The surface this binder covers is built mostly from loops and strands. It mixes aromatic and aliphatic side chains with polar loop segments and a stretch rich in arginine. It belongs to a CoA pyrophosphatase from Chloroflexota, and the sequence shown may be one domain of that protein.

Target sequence: MDVSLTAVRQALTLPDFDVHSAWARMIPQSRRMRRPIEKPGNARQAGVLVLLYHHAGELTFVLTRRTDTLSSHSGQISLPGGRHEPQDDTTQETALREACEEIGICTVLDVLGSLTPLYVNVSDFEVTPYVAYTADRPAFNIDPVEVAYVIEMPVRLLLDDTIKDREQWNLHGYDLDVPFYRYGEHVIWGATAIMLSEFEGRLRTVMNTPT

Starting design, a 67-residue minibinder: RRKFTVDASSKEGIPQPPEAFRQAVEKHFGVDVPPGSVVELDLSDEEIEDFIDFAADFMASQPFANR

A model of the two together, with the target as the first chain:
Amino acid sequence: MDVSLTAVRQALTLPDFDVHSAWARMIPQSRRMRRPIEKPGNARQAGVLVLLYHHAGELTFVLTRRTDTLSSHSGQISLPGGRHEPQDDTTQETALREACEEIGICTVLDVLGSLTPLYVNVSDFEVTPYVAYTADRPAFNIDPVEVAYVIEMPVRLLLDDTIKDREQWNLHGYDLDVPFYRYGEHVIWGATAIMLSEFEGRLRTVMNTPT
Amino acid sequence: RRKFTVDASSKEGIPQPPEAFRQAVEKHFGVDVPPGSVVELDLSDEEIEDFIDFAADFMASQPFANR
């Protein structure tokens, strides 16, 4: 079932959405899973972008495969975005600036709203995802220093349970359970998957799709 | 106490977990774990459990844990 822009707009305005249940589906877990640590008042800020557009007849969004570096060898899949910098007045400006820098999307976008800020306690970051729309598929111009390539994923696949799985790592008799989305050869996990799980949950609520 | 082995050359799992796991070990214990190496740590059961809880949080924080 295709996801409409109308459904997205409704999903972003839901009152009292249970975001913690949505996040929990994609949070890696240990046996001693604890509640999230309360955010300090001075967390570092980041903004990321869920950019929606029509491609191949359906609503689509873009992810990036990060370029490997000496300090970050994984080439992880993430949303366009990055750290707040002094020139940004808001994390929305951060998300838009980073999308322009990383994948060449520098035009004015229709920002539809935001998802819940996600606190990532290991690095003391609060990450705010913004959902934006442009009607036509963007002309991507990647910065190869930052980005190896873009990945264009249909929004409807977030609602497809067959692409979601969990991998259990046994680490010397202790289990670490890592949930993820799979899209072709790509595996989406960590903060990116957690944020997309909120977006998925909001869409399911407005479309009456069972979880 | 027991030997806790970190094999940074692992080929198992989703593509990023071996690198994220290696980085988690370095960050939590303050040790060098070069890519492709095998490192052993002498840890109690409680230290192992604490690390596994940290590793879950570390993986949940990616890609922002190292930024």

The starting binder meets the target with its first strand, two helices and a loop near its C-terminus. All structures and outcomes here are computed rather than measured, so real binding may differ. Each design is made from the running best, initially the starting design, and compared with it.

## Design 1: p.Gln16Glu

What happens when Gln16, in the binder's first helix, becomes glutamate?

Prediction: p.Gln16Glu has a negative effect. The glutamine hydrogen-bonds to the backbone of target Ser74 and rests against target Trp189, whereas the variant cannot be placed reliably on the target. Glutamate's charged side chain cannot donate that hydrogen bond, which may matter in this version of the binder.

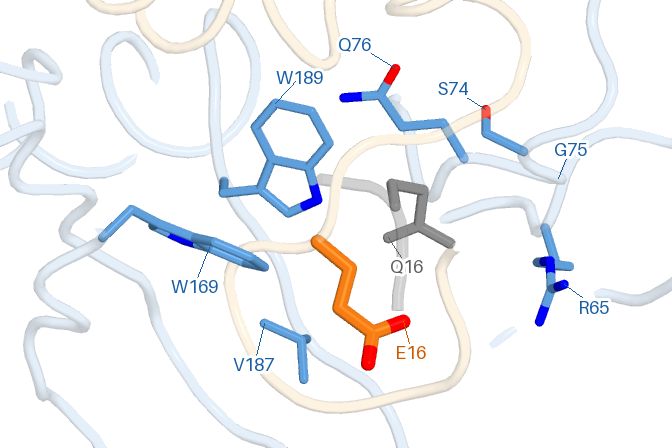
The p.Gln16Glu variant laid onto the earlier pose, with the old side chain gray, the new one orange and target residues, including Ser74 and Trp189, blue. Here and below, any dashes link polar atoms that lie close in one sampled model; the text goes by what most predictions agree on, which may be fewer bonds.

## Design 2: p.Lys27Glu

How does reversing the charge of Lys27, further along that helix, play out?

Prediction: The effect of p.Lys27Glu is negative. The lysine only grazes target Val122, yet with glutamate the binder's position becomes uncertain. So faint a contact does not explain the result.

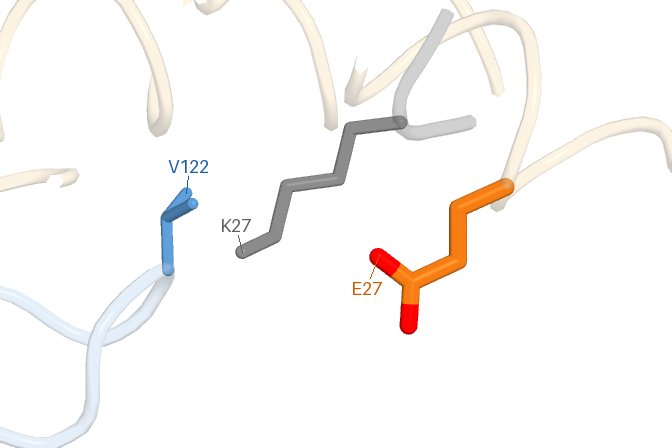
The p.Lys27Glu swap beside target Val122.

## Design 3: p.Ala56Ser

What does adding a hydroxyl to Ala56, in the binder's second helix, do?

Prediction: p.Ala56Ser comes out negative. Alanine sits against target Gln29, and no dependable complex emerges with serine. One possibility is that the hydroxyl gives up water here without finding a suitable partner.

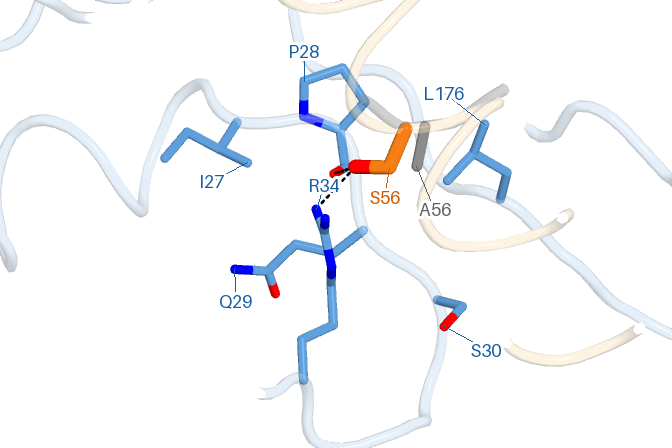
The p.Ala56Ser swap near target Pro28, Gln29 and Ser30.

## Design 4: p.Gln62Phe and p.Phe64Glu

What if the binder's C-terminal loop gains a ring at position 62 and trades the ring at 64 for an acid?

Prediction: Together, p.Gln62Phe and p.Phe64Glu are strongly negative. Binder Gln62 lies against target Trp189 and shares a backbone hydrogen bond with target Ala191, while binder Phe64 contacts target Val127 and Ala191. The variant has no trustworthy placement. A charge among those nonpolar residues is a plausible cause, although neither swap is tested alone.

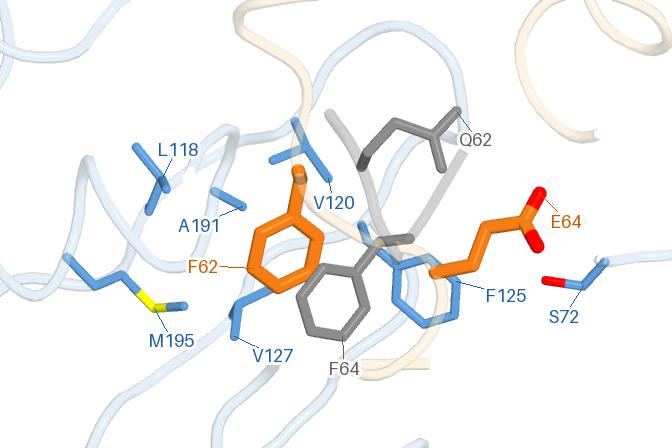
The p.Gln62Phe and p.Phe64Glu variant laid onto the earlier pose, with target Phe125, Val127 and Ala191.

## Design 5: p.Arg2His and p.Asp45Gly

How does the binder respond to histidine at position 2 of its first strand and glycine at 45 in its second helix?

Prediction: The combination of p.Arg2His and p.Asp45Gly is negative. Binder Arg2 hydrogen-bonds to the backbone of target His172, and binder Asp45 brushes target Tyr174. Neither replacement holds a consistent contact. Binder Asp53 gains a salt bridge to target Arg34, but packing by binder Pro15, Pro18 and Glu49 is lost. Histidine's shorter reach or glycine's tendency to loosen helices could be responsible.

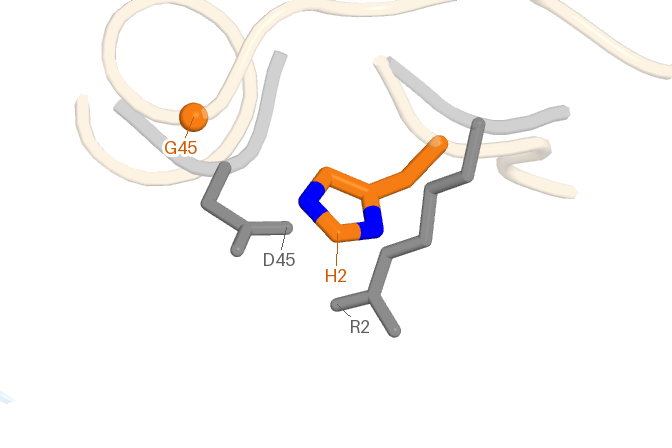
The p.Arg2His and p.Asp45Gly swaps, with the old binder laid onto the new pose and no target residue near enough to draw.

## Design 6: p.Ser61Tyr

What follows from putting tyrosine in place of Ser61, at the end of the binder's second helix?

Prediction: p.Ser61Tyr has a large negative effect. Serine nestles against target Val120 and Val122, and with tyrosine the complex is no longer well defined. Valines can be good partners for a ring, so the likelier problem is lack of room.

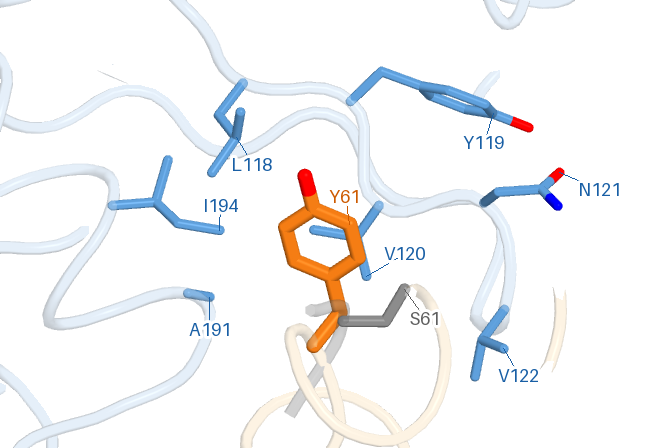
The p.Ser61Tyr swap among target Val120, Asn121 and Val122.

## Design 7: p.Glu19Tyr and p.Ala56Gly

What if binder Glu19, in the first helix, becomes tyrosine while Ala56 shrinks to glycine?

Prediction: For p.Glu19Tyr with p.Ala56Gly, the effect is negative. Position 19 shifts its contact from target Ser74 to His73. Glycine gives up alanine's packing against target Gln29 and only skims target Pro28, Arg34 and Leu176. Losing a methyl group that fills space and favors a helix may hurt, but the tyrosine could also contribute.

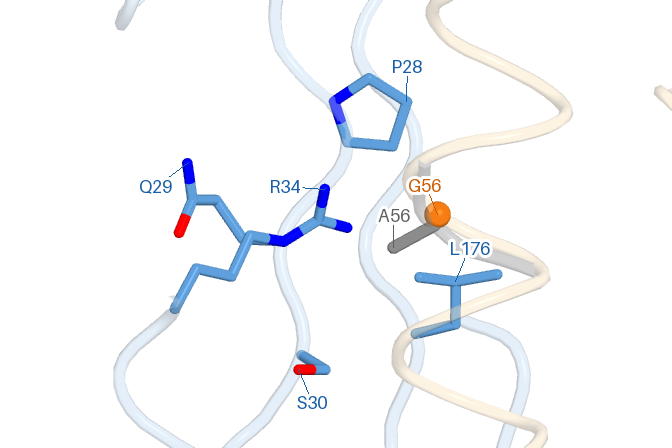
The p.Ala56Gly swap near target Pro28, Gln29, Arg34 and Leu176.

## Design 8: p.Pro18Ala

How does alanine compare with Pro18, early in the binder's first helix?

Prediction: p.Pro18Ala has a positive effect, and this design replaces the starting one as the running best. Proline leans on target Trp169, which alanine hardly reaches. Binder Pro17 gains contact with target Trp189, while binder Pro15 and Met59 lose target Val187 and Leu176, respectively. These contacts offer no clear explanation, though removing a proline may let the helix settle differently.

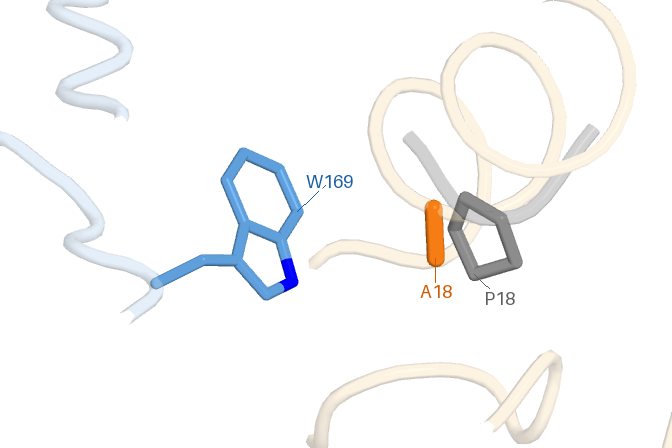
The p.Pro18Ala swap beside target Trp169.

## Design 9: p.Lys11Arg and p.Pro63His

What comes of changing two binder loop residues, Lys11 to arginine and Pro63 to histidine?

Prediction: p.Lys11Arg plus p.Pro63His is negative. Position 11 has no lasting target contact either way. Proline at 63 touches target Gln76; histidine keeps that contact and adds hydrogen bonds involving target Ile77, Trp189 and Thr192. However, binder Gln62 loses its hydrogen bond to target Gln76. The contacts alone do not account for the outcome, a reminder that a busier interface need not fare better.

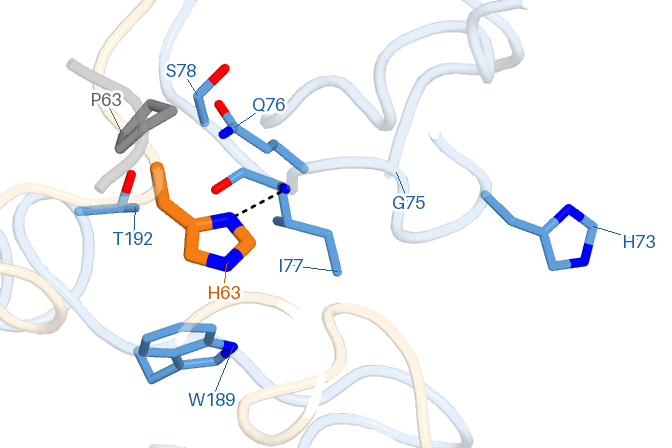
The p.Pro63His swap with target Gln76, Ile77, Trp189 and Thr192.

## Design 10: p.Pro17Arg and p.Ala20Tyr

What happens when the binder's first helix takes arginine at 17 and tyrosine at 20?

Prediction: The effect of p.Pro17Arg with p.Ala20Tyr is positive, and both join the running best. Proline contacts target Trp169 and Trp189; arginine keeps the former and forms a salt bridge with target Glu167. Tyrosine retains alanine's contact with target Trp189, reaches target Gln76 and hydrogen-bonds to the backbone of target Ser74. Both longer side chains appear to find complementary partners, so the credit cannot be divided.

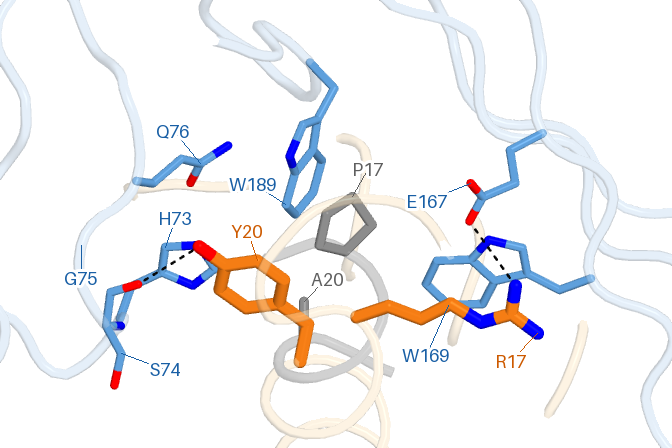
The p.Pro17Arg and p.Ala20Tyr swaps with target Ser74, Gln76, Glu167, Trp169 and Trp189.

## Design 11: p.Ile52Phe and p.Ala56Tyr

How do aromatic rings fare at positions 52 and 56 of the binder's second helix?

Prediction: A strongly negative effect follows from p.Ile52Phe and p.Ala56Tyr. Isoleucine fits against target Ser30 and Leu171, and alanine against target Gln29. With both enlarged, no convincing arrangement of the complex is found. This helix face probably lies too close to the target to take both rings.

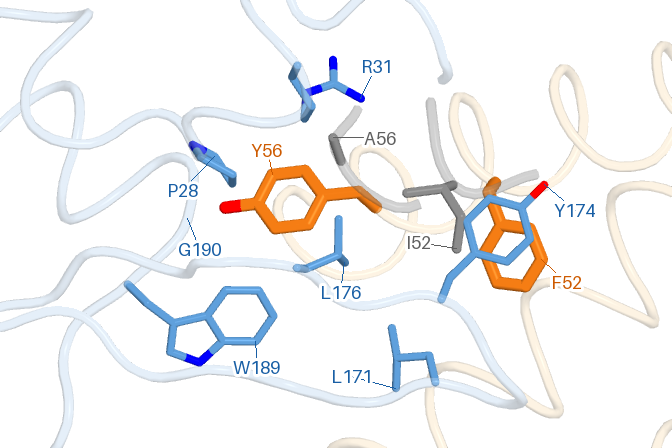
The p.Ile52Phe and p.Ala56Tyr swaps near target Pro28, Leu171, Tyr174 and Leu176.

## Design 12: p.Asp53Gln and p.Asp57Gln

What if Asp53 and Asp57, also in the binder's second helix, become neutral glutamines?

Prediction: p.Asp53Gln and p.Asp57Gln are jointly negative. In the running best, Asp53 forms salt bridges with target Arg32 and Arg34, and Asp57 pairs with that same Arg34. Binder Gln53 instead touches target Met33, while Gln57 preserves a hydrogen bond to target Asn121. Binder Asp50 also loses its bridge to target Arg32. The arginine-rich loop seems to prefer negative charge over polarity alone.

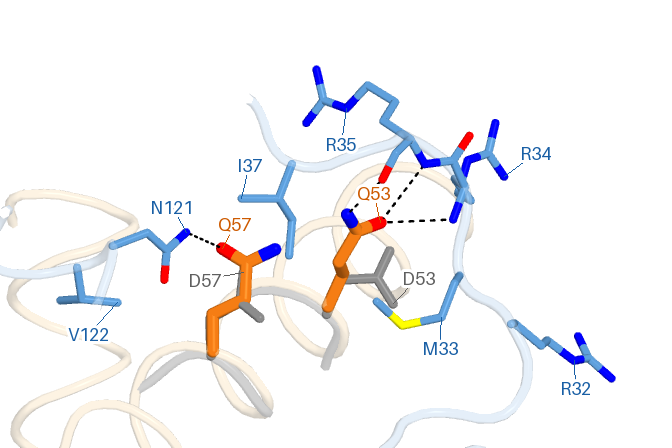
The p.Asp53Gln and p.Asp57Gln swaps with target Arg32, Met33, Arg34 and Asn121.

## Design 13: p.Arg17Phe and p.Phe58Tyr

What results from exchanging binder Arg17 for phenylalanine and Phe58, in the second helix, for tyrosine?

Prediction: p.Arg17Phe with p.Phe58Tyr is positive, and both are carried forward. The salt bridge to target Glu167 goes, but the new ring lies against that residue and target Trp169, Val178, Phe180, Val187 and Trp189. Position 58 contacts target Val122 as before. Binder Gln16 gains hydrogen bonds to target Trp189 and the Gly75 backbone. Covering the nonpolar patch is the likeliest explanation, though the two swaps are never separated.

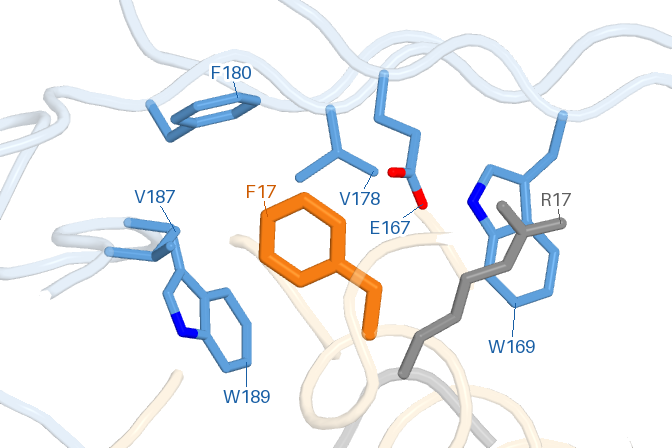
The p.Arg17Phe swap among target Glu167, Trp169, Val178, Phe180, Val187 and Trp189.

## Design 14: p.Ala60Ile and p.Phe64His

What do isoleucine at 60, in the binder's second helix, and histidine at 64, in the following loop, bring?

Prediction: The effect is negative for p.Ala60Ile with p.Phe64His. Isoleucine keeps alanine's contacts and extends to target Val120 and Ile194. Histidine, however, abandons phenylalanine's site among target Ala46, Phe125, Val127 and Ala191, and merely brushes target Ser78. Binder Gln16 and Tyr20 also lose hydrogen bonds. As in design 4, a polar residue may suit position 64 poorly, but again a second swap clouds the inference.

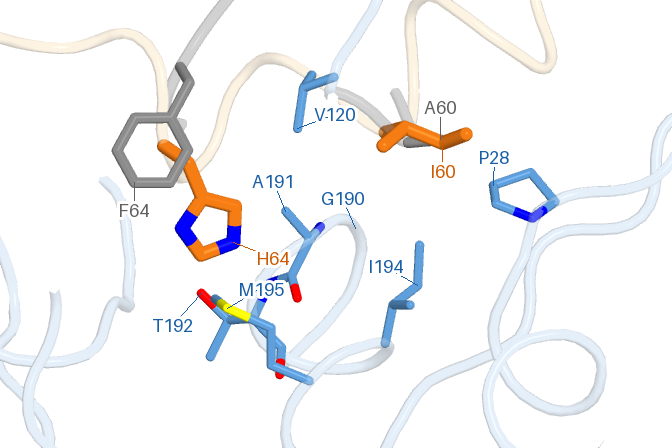
The p.Ala60Ile and p.Phe64His swaps with target Pro28, Val120, Ala191 and Ile194.

## Design 15: p.Ile14Lys and p.Asp45Leu

What if binder loop residue Ile14 gains a charge as lysine and Asp45 loses one as leucine?

Prediction: p.Ile14Lys and p.Asp45Leu have a negative effect. Like isoleucine, lysine contacts target Glu167, Phe180 and Val187, but it brings a positive charge close to target Arg182. Leucine cannot make aspartate's hydrogen bond to target Tyr174. Repulsion, the missing bond or both could explain the decline.

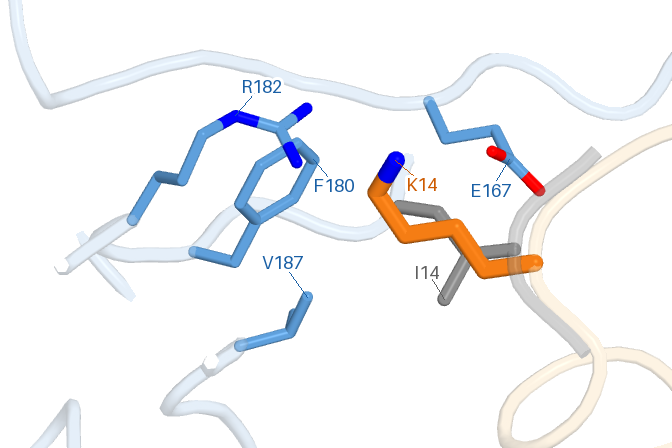
The p.Ile14Lys swap with target Glu167, Phe180, Arg182 and Val187.

## Design 16: p.Gln16Glu

How does glutamate at binder position 16 behave now that its neighbors have changed?

Prediction: This time p.Gln16Glu is about neutral, and the running best keeps glutamine. Hydrogen bonds to the backbone of target His73 and Gly75 disappear, but glutamate still touches and hydrogen-bonds to target Trp189. Binder Phe17 and Tyr20, absent in design 1, may now anchor the helix enough to tolerate the swap.

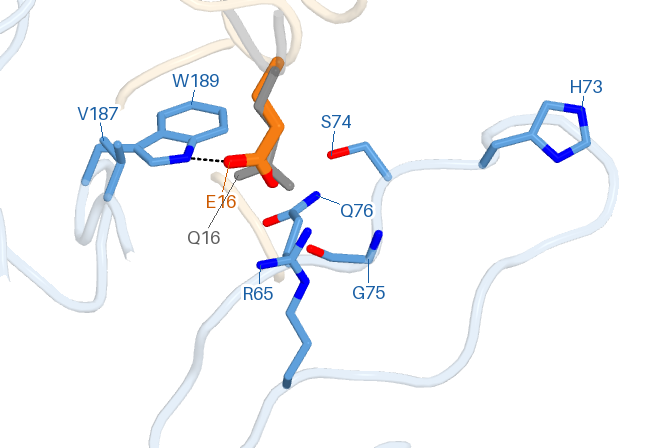
The p.Gln16Glu swap with target His73, Gly75, Gln76 and Trp189.

## The overall best

Design 13 is the overall best, carrying p.Pro17Phe (by way of arginine), p.Pro18Ala, p.Ala20Tyr and p.Phe58Tyr. Relative to the start, their combined predicted effect is strongly positive, and the interface is modelled with confidence.

Final sequence: RRKFTVDASSKEGIPQFAEYFRQAVEKHFGVDVPPGSVVELDLSDEEIEDFIDFAADYMASQPFANR

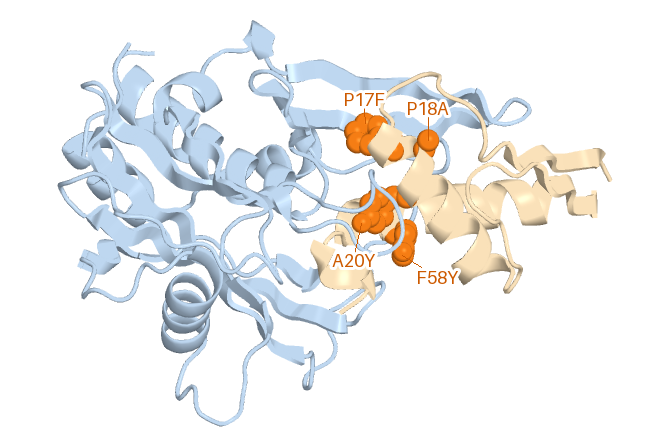
The whole final complex, with the target pale blue, the binder pale orange and side chains that differ from the start as orange spheres.

## What this target wants

The predictions favor aromatic side chains on the binder's first helix: phenylalanine at 17 against the patch around target Trp169 and Trp189, and tyrosine at 20 reaching target Ser74 and Gln76. They also favor keeping binder Phe64 in its nonpolar site, Ile14 beside target Phe180, and acids at 53 and 57 facing target Arg32 and Arg34. These preferences are inferred from paired swaps.

Small side chains appear to suit binder positions 56 and 61, where the second helix runs close to the target, and the backbone at binder positions 60 and 62 hydrogen-bonds to target Ala191. The predictions argue against crowding that helix face with rings, neutralizing its acids, making binder position 64 polar or placing a positive charge beside target Arg182.